Student: What is the target?

Tutor: It is a GntR-type helix-turn-helix domain protein from Bacillales. The site combines helical surface with a central loop and the C-terminal tail.

Student: The target sequence is MAWEPNRASKKPLYKQITEYVENNIANGAFPPEKQLPSERALAKELKVNRSTVVAAYDELQAVGLIQRI

The starting antibody Fv is VH: QVQLVQSGAEVKKPGSSVKVSCKASGGTFNSYGISWVRQAPGQGLEWMGGIITRSGNTNYAQKFQGRVTITADESTSTAYMELSSLRSEDTAVYYCARPRSDSGKWVVFSFGTMEIWGQGTTVTVSS VL: QSALTQPASVSASPGQSITISCTGTSSDVRDLEYVSWYQQHPGKAPKLLIFDVSKRPSGVSHRFSGSKSGNTASLTISGLQAEDEADYYCASDASNNRLVFGTGTKVTVL

How should I read the comparisons?

Tutor: All structures, and all verdicts on whether binding improves, weakens or holds, are computed rather than measured. Each candidate is compared with the parent, the best design so far. Numbering is sequential along each chain. Binder residues are marked heavy or light, and unmarked residues are the target's.

Student: What does heavy G104->N + heavy G112->E do?

Tutor: It is predicted to be severely damaging. In the parent, heavy G104 in CDR-H3 shares a backbone hydrogen bond with I69, and heavy G112 grazes E33. The candidate has no reliable pose, so crowding or repulsion from E33 is only a guess.

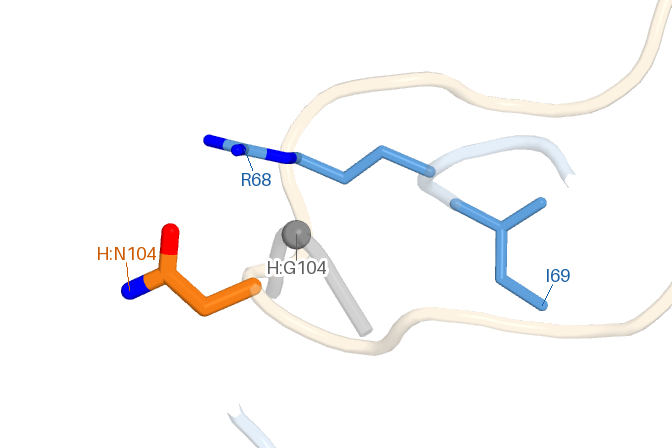
Heavy G104->N near R68 and I69, with the old side chain gray, the new one orange and target residues blue. Only one of the repeated predictions is pictured each time, with dashes for its possible hydrogen bonds; the discussion ignores those that don't recur across predictions.

Student: And heavy F109->P?

Tutor: This is predicted to be very damaging, and no dependable pose emerges. Heavy F109 lies against L65, I66 and Q67 and pairs its backbone with L65. Proline lacks an amide hydrogen and restricts the backbone, which could disrupt that pairing.

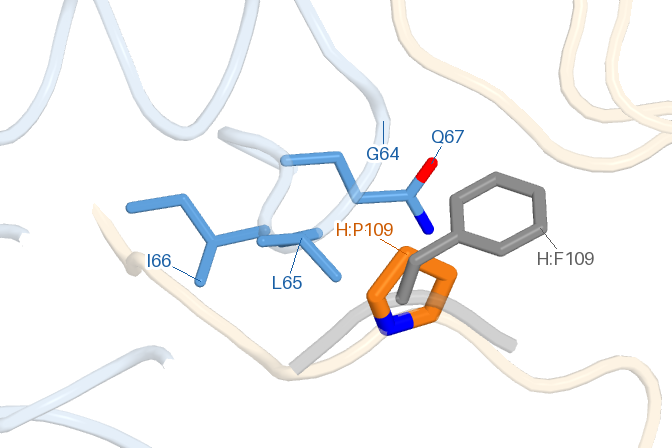
Heavy F109->P beside target residues G64 to Q67.

Student: How about heavy K105->T + heavy F109->Y?

Tutor: The pair is predicted to be highly damaging. Heavy K105 rests on Q35 and bonds to the I69 backbone, while tyrosine adds a hydroxyl to the ring beside L65. With the pose uncertain, neither mutation can be singled out.

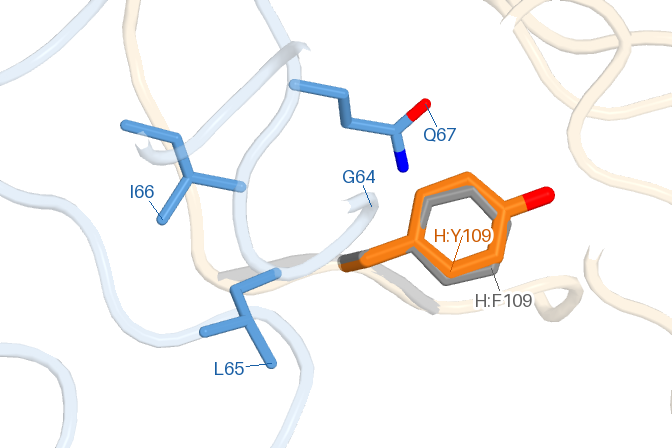
Heavy F109->Y beside target residues G64 to Q67.

Student: What about heavy G104->L + light D93->N?

Tutor: That is predicted to be damaging, with some doubt. Heavy L104 keeps the backbone bond to I69. In CDR-L3, light N93 removes a negative charge near E33 but now touches only P32, and heavy S110 loses P32. Relieving repulsion apparently isn't enough here.

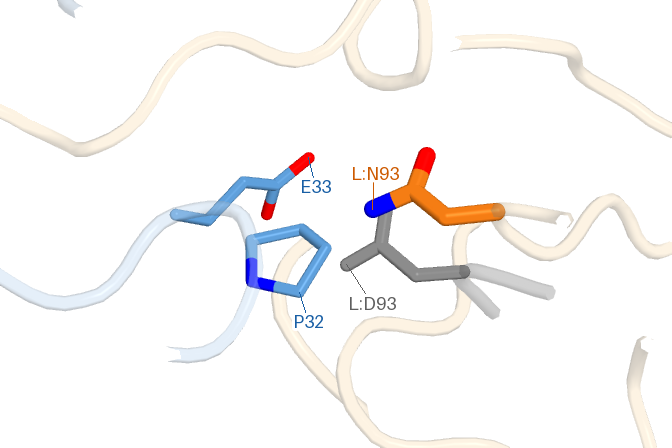
Light D93->N near P32 and E33.

Student: Suppose we take heavy R54->L + light D93->Q.

Tutor: The candidate is predicted to be damaging. Heavy R54 in CDR-H2 has a salt bridge to D58 and a hydrogen bond to Q61, whereas leucine merely rests on Q61 and A62. Light Q93 also loses contact with E33, so either mutation may contribute.

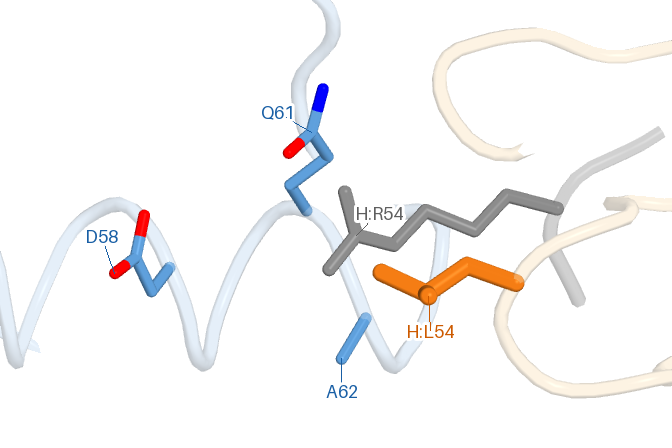
Heavy R54->L near D58, Q61 and A62.

Student: What happens with heavy N57->G + light D52->H?

Tutor: This is predicted to be advantageous and becomes the parent. Heavy G57 gives up a hydrogen bond to the V63 backbone. In CDR-L2, light H52 replaces a like charge near E33 with a ring that contacts and hydrogen-bonds to it. That plausibly explains the gain, though the mutations come together.

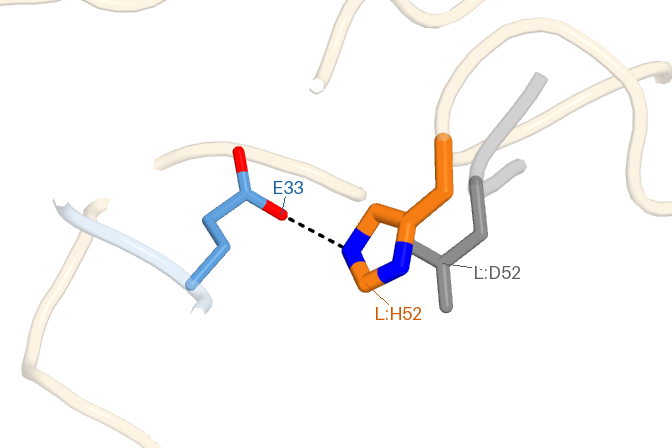
Light D52->H beside E33.

Student: And heavy F109->S?

Tutor: Serine is predicted to be advantageous and is carried forward. The ring's packing on I66 and Q67 goes, but heavy S109 keeps the L65 pairing and adds hydrogen bonds to the backbone of G64, L65 and I66. A small hydroxyl seems well suited to this exposed main chain.

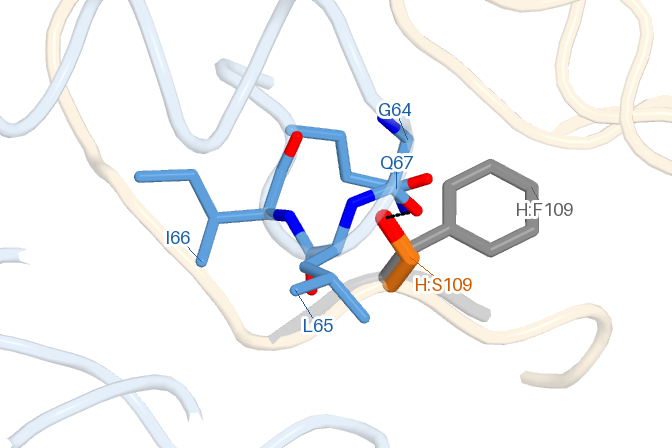
Heavy F109->S beside target residues G64 to Q67.

Student: What does heavy T113->Y give?

Tutor: It is predicted to be damaging. Heavy T113 hydrogen-bonds to E33, while tyrosine only leans on E33 and I69. The extra packing apparently fails to repay the lost bond.

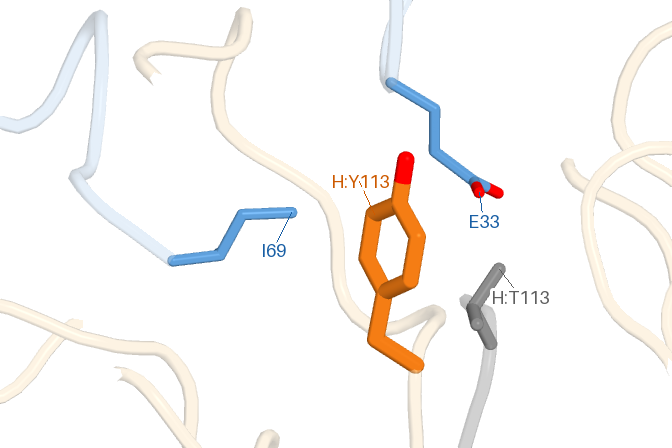
Heavy T113->Y near E33 and I69.

Student: How does heavy Y32->H + heavy V108->Y fare?

Tutor: It is predicted to be severely damaging, leaving no trustworthy pose. Heavy Y32 in CDR-H1 only brushes Q67 and I69, but heavy V108 nestles among I25, F30, P31, P32 and L36. Tyrosine may overfill that hydrophobic pocket, although its effect isn't isolated.

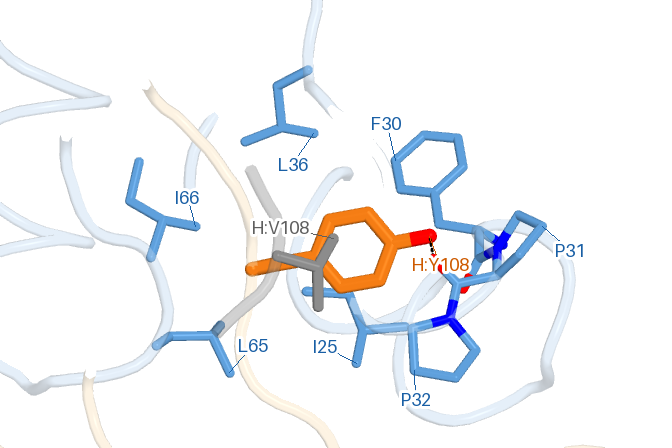
Heavy V108->Y among I25, F30, P31, P32, L36, L65 and I66.

Student: What about heavy V107->S + light D93->Y?

Tutor: The pair is predicted to be strongly advantageous, making a new parent. Heavy S107 sheds valine's packing on K34, Q35, Q67 and I69 but keeps the backbone bond to Q67. Light Y93 still covers P32 and E33, and now offers E33 a hydrogen bond instead of a like charge. Heavy S101 also gains a bond to I69.

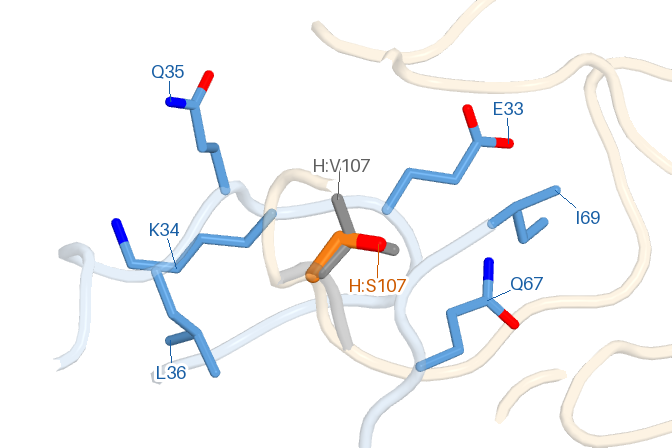
Heavy V107->S near E33 to L36, Q67 and I69.

Student: And light Y93->D + light N97->Y?

Tutor: Together they are predicted to be very damaging. Light D93 trades the hydrogen bond to E33 for a like charge again, while light Y97 touches P32 just as asparagine does. The restored repulsion is the likelier cause.

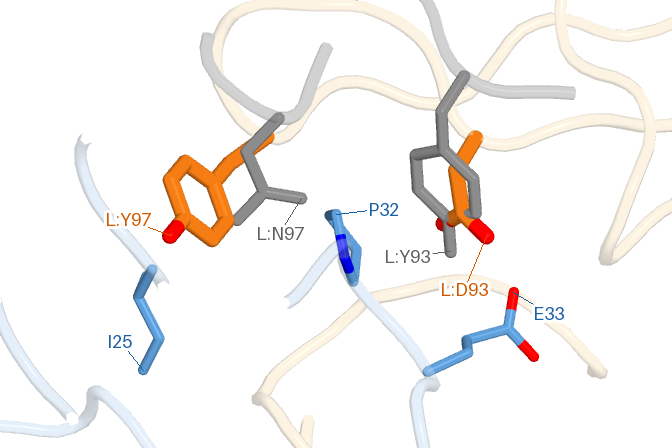
Light Y93->D + light N97->Y near I25, P32 and E33.

Student: What comes of heavy S109->Y?

Tutor: Tyrosine is predicted to be highly damaging. It keeps the L65 pairing and lies on G64, L65 and Q67, but serine's extra backbone bonds vanish, and heavy V108 loses L36. A hydroxyl on a long ring seems unable to substitute for one close to the main chain.

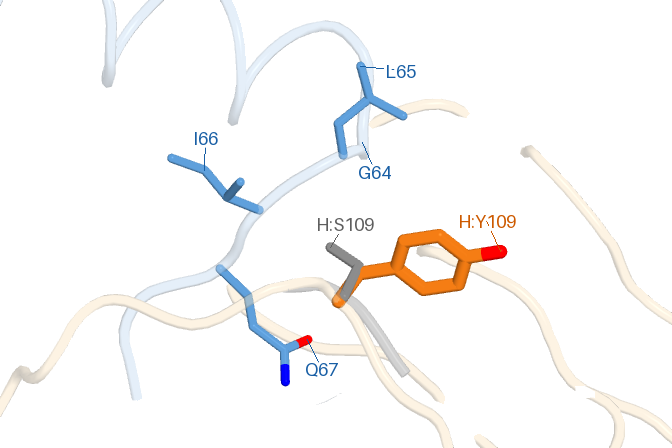
Heavy S109->Y beside target residues G64 to Q67.

Student: How about heavy Y32->F + heavy G104->A?

Tutor: This is predicted to be severely damaging. The ring at heavy 32 shifts from I69 to Q67. Heavy A104 loses glycine's bond to I69, and heavy S101 and heavy D102 lose theirs, though heavy K105 gains one. The loop may need glycine's flexibility, but the missing tyrosine hydroxyl could matter too.

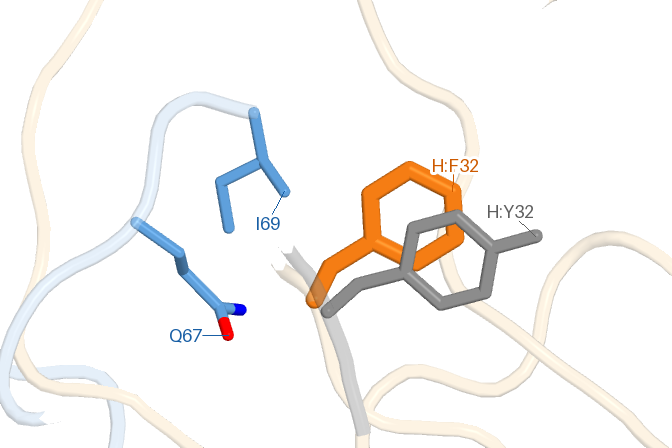
Heavy Y32->F near Q67 and I69.

Student: What does light Y93->L do?

Tutor: On its own, it is predicted to be very damaging. Leucine still covers P32 and E33 but cannot hydrogen-bond to the glutamate, and bonds to G28 and I69 shift or disappear elsewhere. This suggests that tyrosine supplies more than hydrophobic bulk.

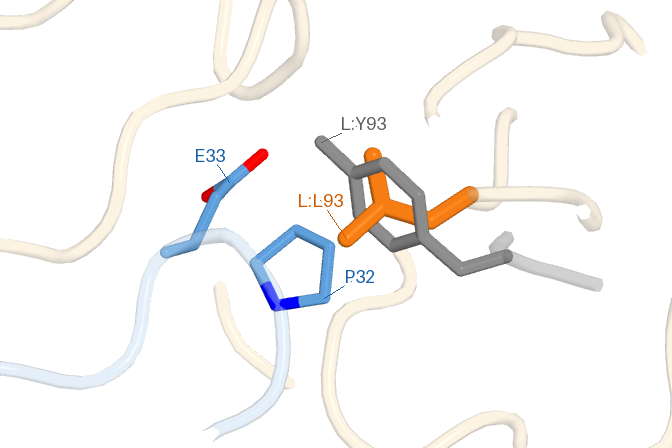
Light Y93->L near P32 and E33.

Student: And heavy S101->Y + light N97->D?

Tutor: The candidate is predicted to be damaging. Heavy Y101 touches I69 but lacks serine's hydrogen bond to its backbone. Light D97 keeps the P32 contact while adding negative charge near an acidic patch. Either could be responsible.

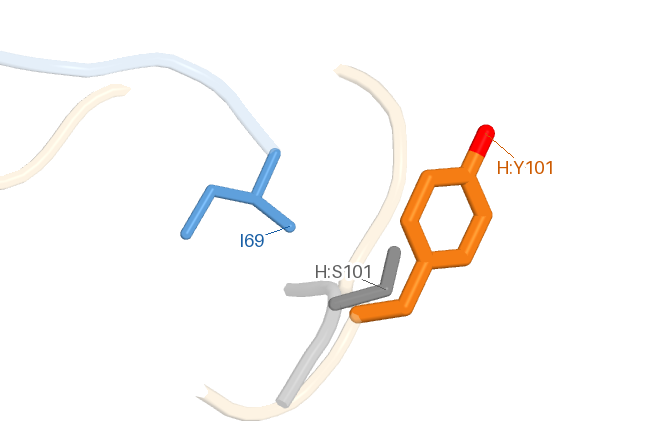
Heavy S101->Y beside I69.

Student: What about heavy R98->F + heavy S109->D?

Tutor: That is predicted to be highly damaging. Heavy R98 grazes I69, and phenylalanine makes no lasting contact. Heavy D109 keeps the L65 pairing and bonds to Q67, but loses serine's other bonds, perhaps because a carboxylate cannot donate to backbone carbonyls. Heavy P99 and heavy S101 also lose interactions with I69. The two mutations' effects can't be separated.

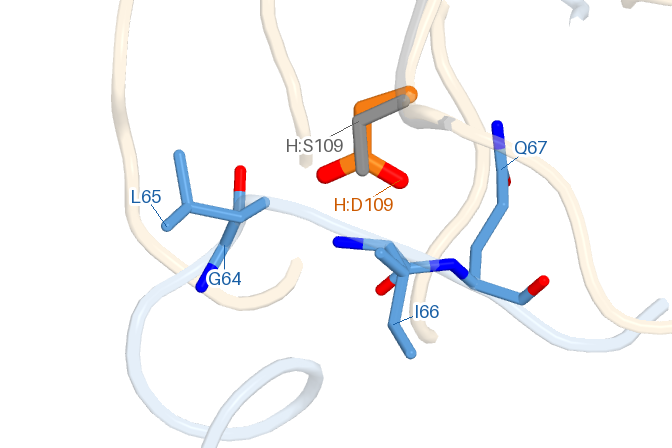
Heavy S109->D beside target residues G64 to Q67.

Student: Which design is best overall?

Tutor: The one carrying heavy N57->G + heavy V107->S + heavy F109->S + light D52->H + light D93->Y. It has a confidently modelled interface and is predicted to bind far better than the start.

Its sequence is VH: QVQLVQSGAEVKKPGSSVKVSCKASGGTFNSYGISWVRQAPGQGLEWMGGIITRSGGTNYAQKFQGRVTITADESTSTAYMELSSLRSEDTAVYYCARPRSDSGKWSVSSFGTMEIWGQGTTVTVSS VL: QSALTQPASVSASPGQSITISCTGTSSDVRDLEYVSWYQQHPGKAPKLLIFHVSKRPSGVSHRFSGSKSGNTASLTISGLQAEDEADYYCASYASNNRLVFGTGTKVTVL

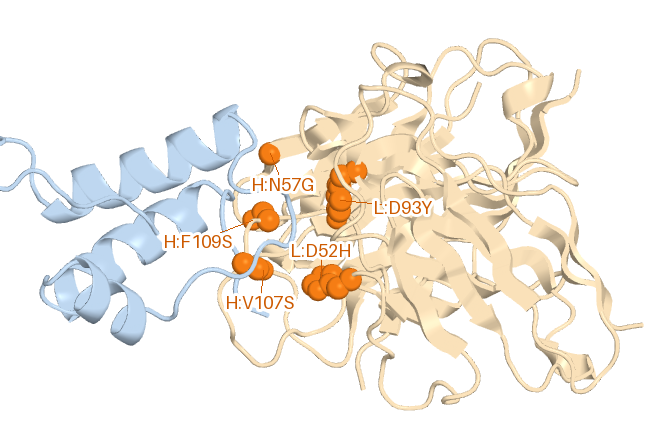
The final complex, with the target pale blue, the binder pale orange and side chains that differ from the start as orange spheres.

Student: So what does this target want from a binder?

Tutor: The predictions favor a CDR-H3 that pairs its backbone with both the E33 to L36 loop and the L65 to I69 tail. Heavy W106 spreads over Y57, Q61 and I66 to R68, while compact, hydrophobic heavy V108 fills the pocket by I25 and F30. Small serines suit the exposed backbone at heavy 109 and probably heavy 101. Heavy G104 looks worth keeping, though it never changes alone.

Around E33, the predictions favor hydrogen-bond donors: light Y93, light H52 and heavy T113. They disfavor acidic side chains near that glutamate, proline or large rings at heavy 109, and trading these hydrogen bonds for packing alone.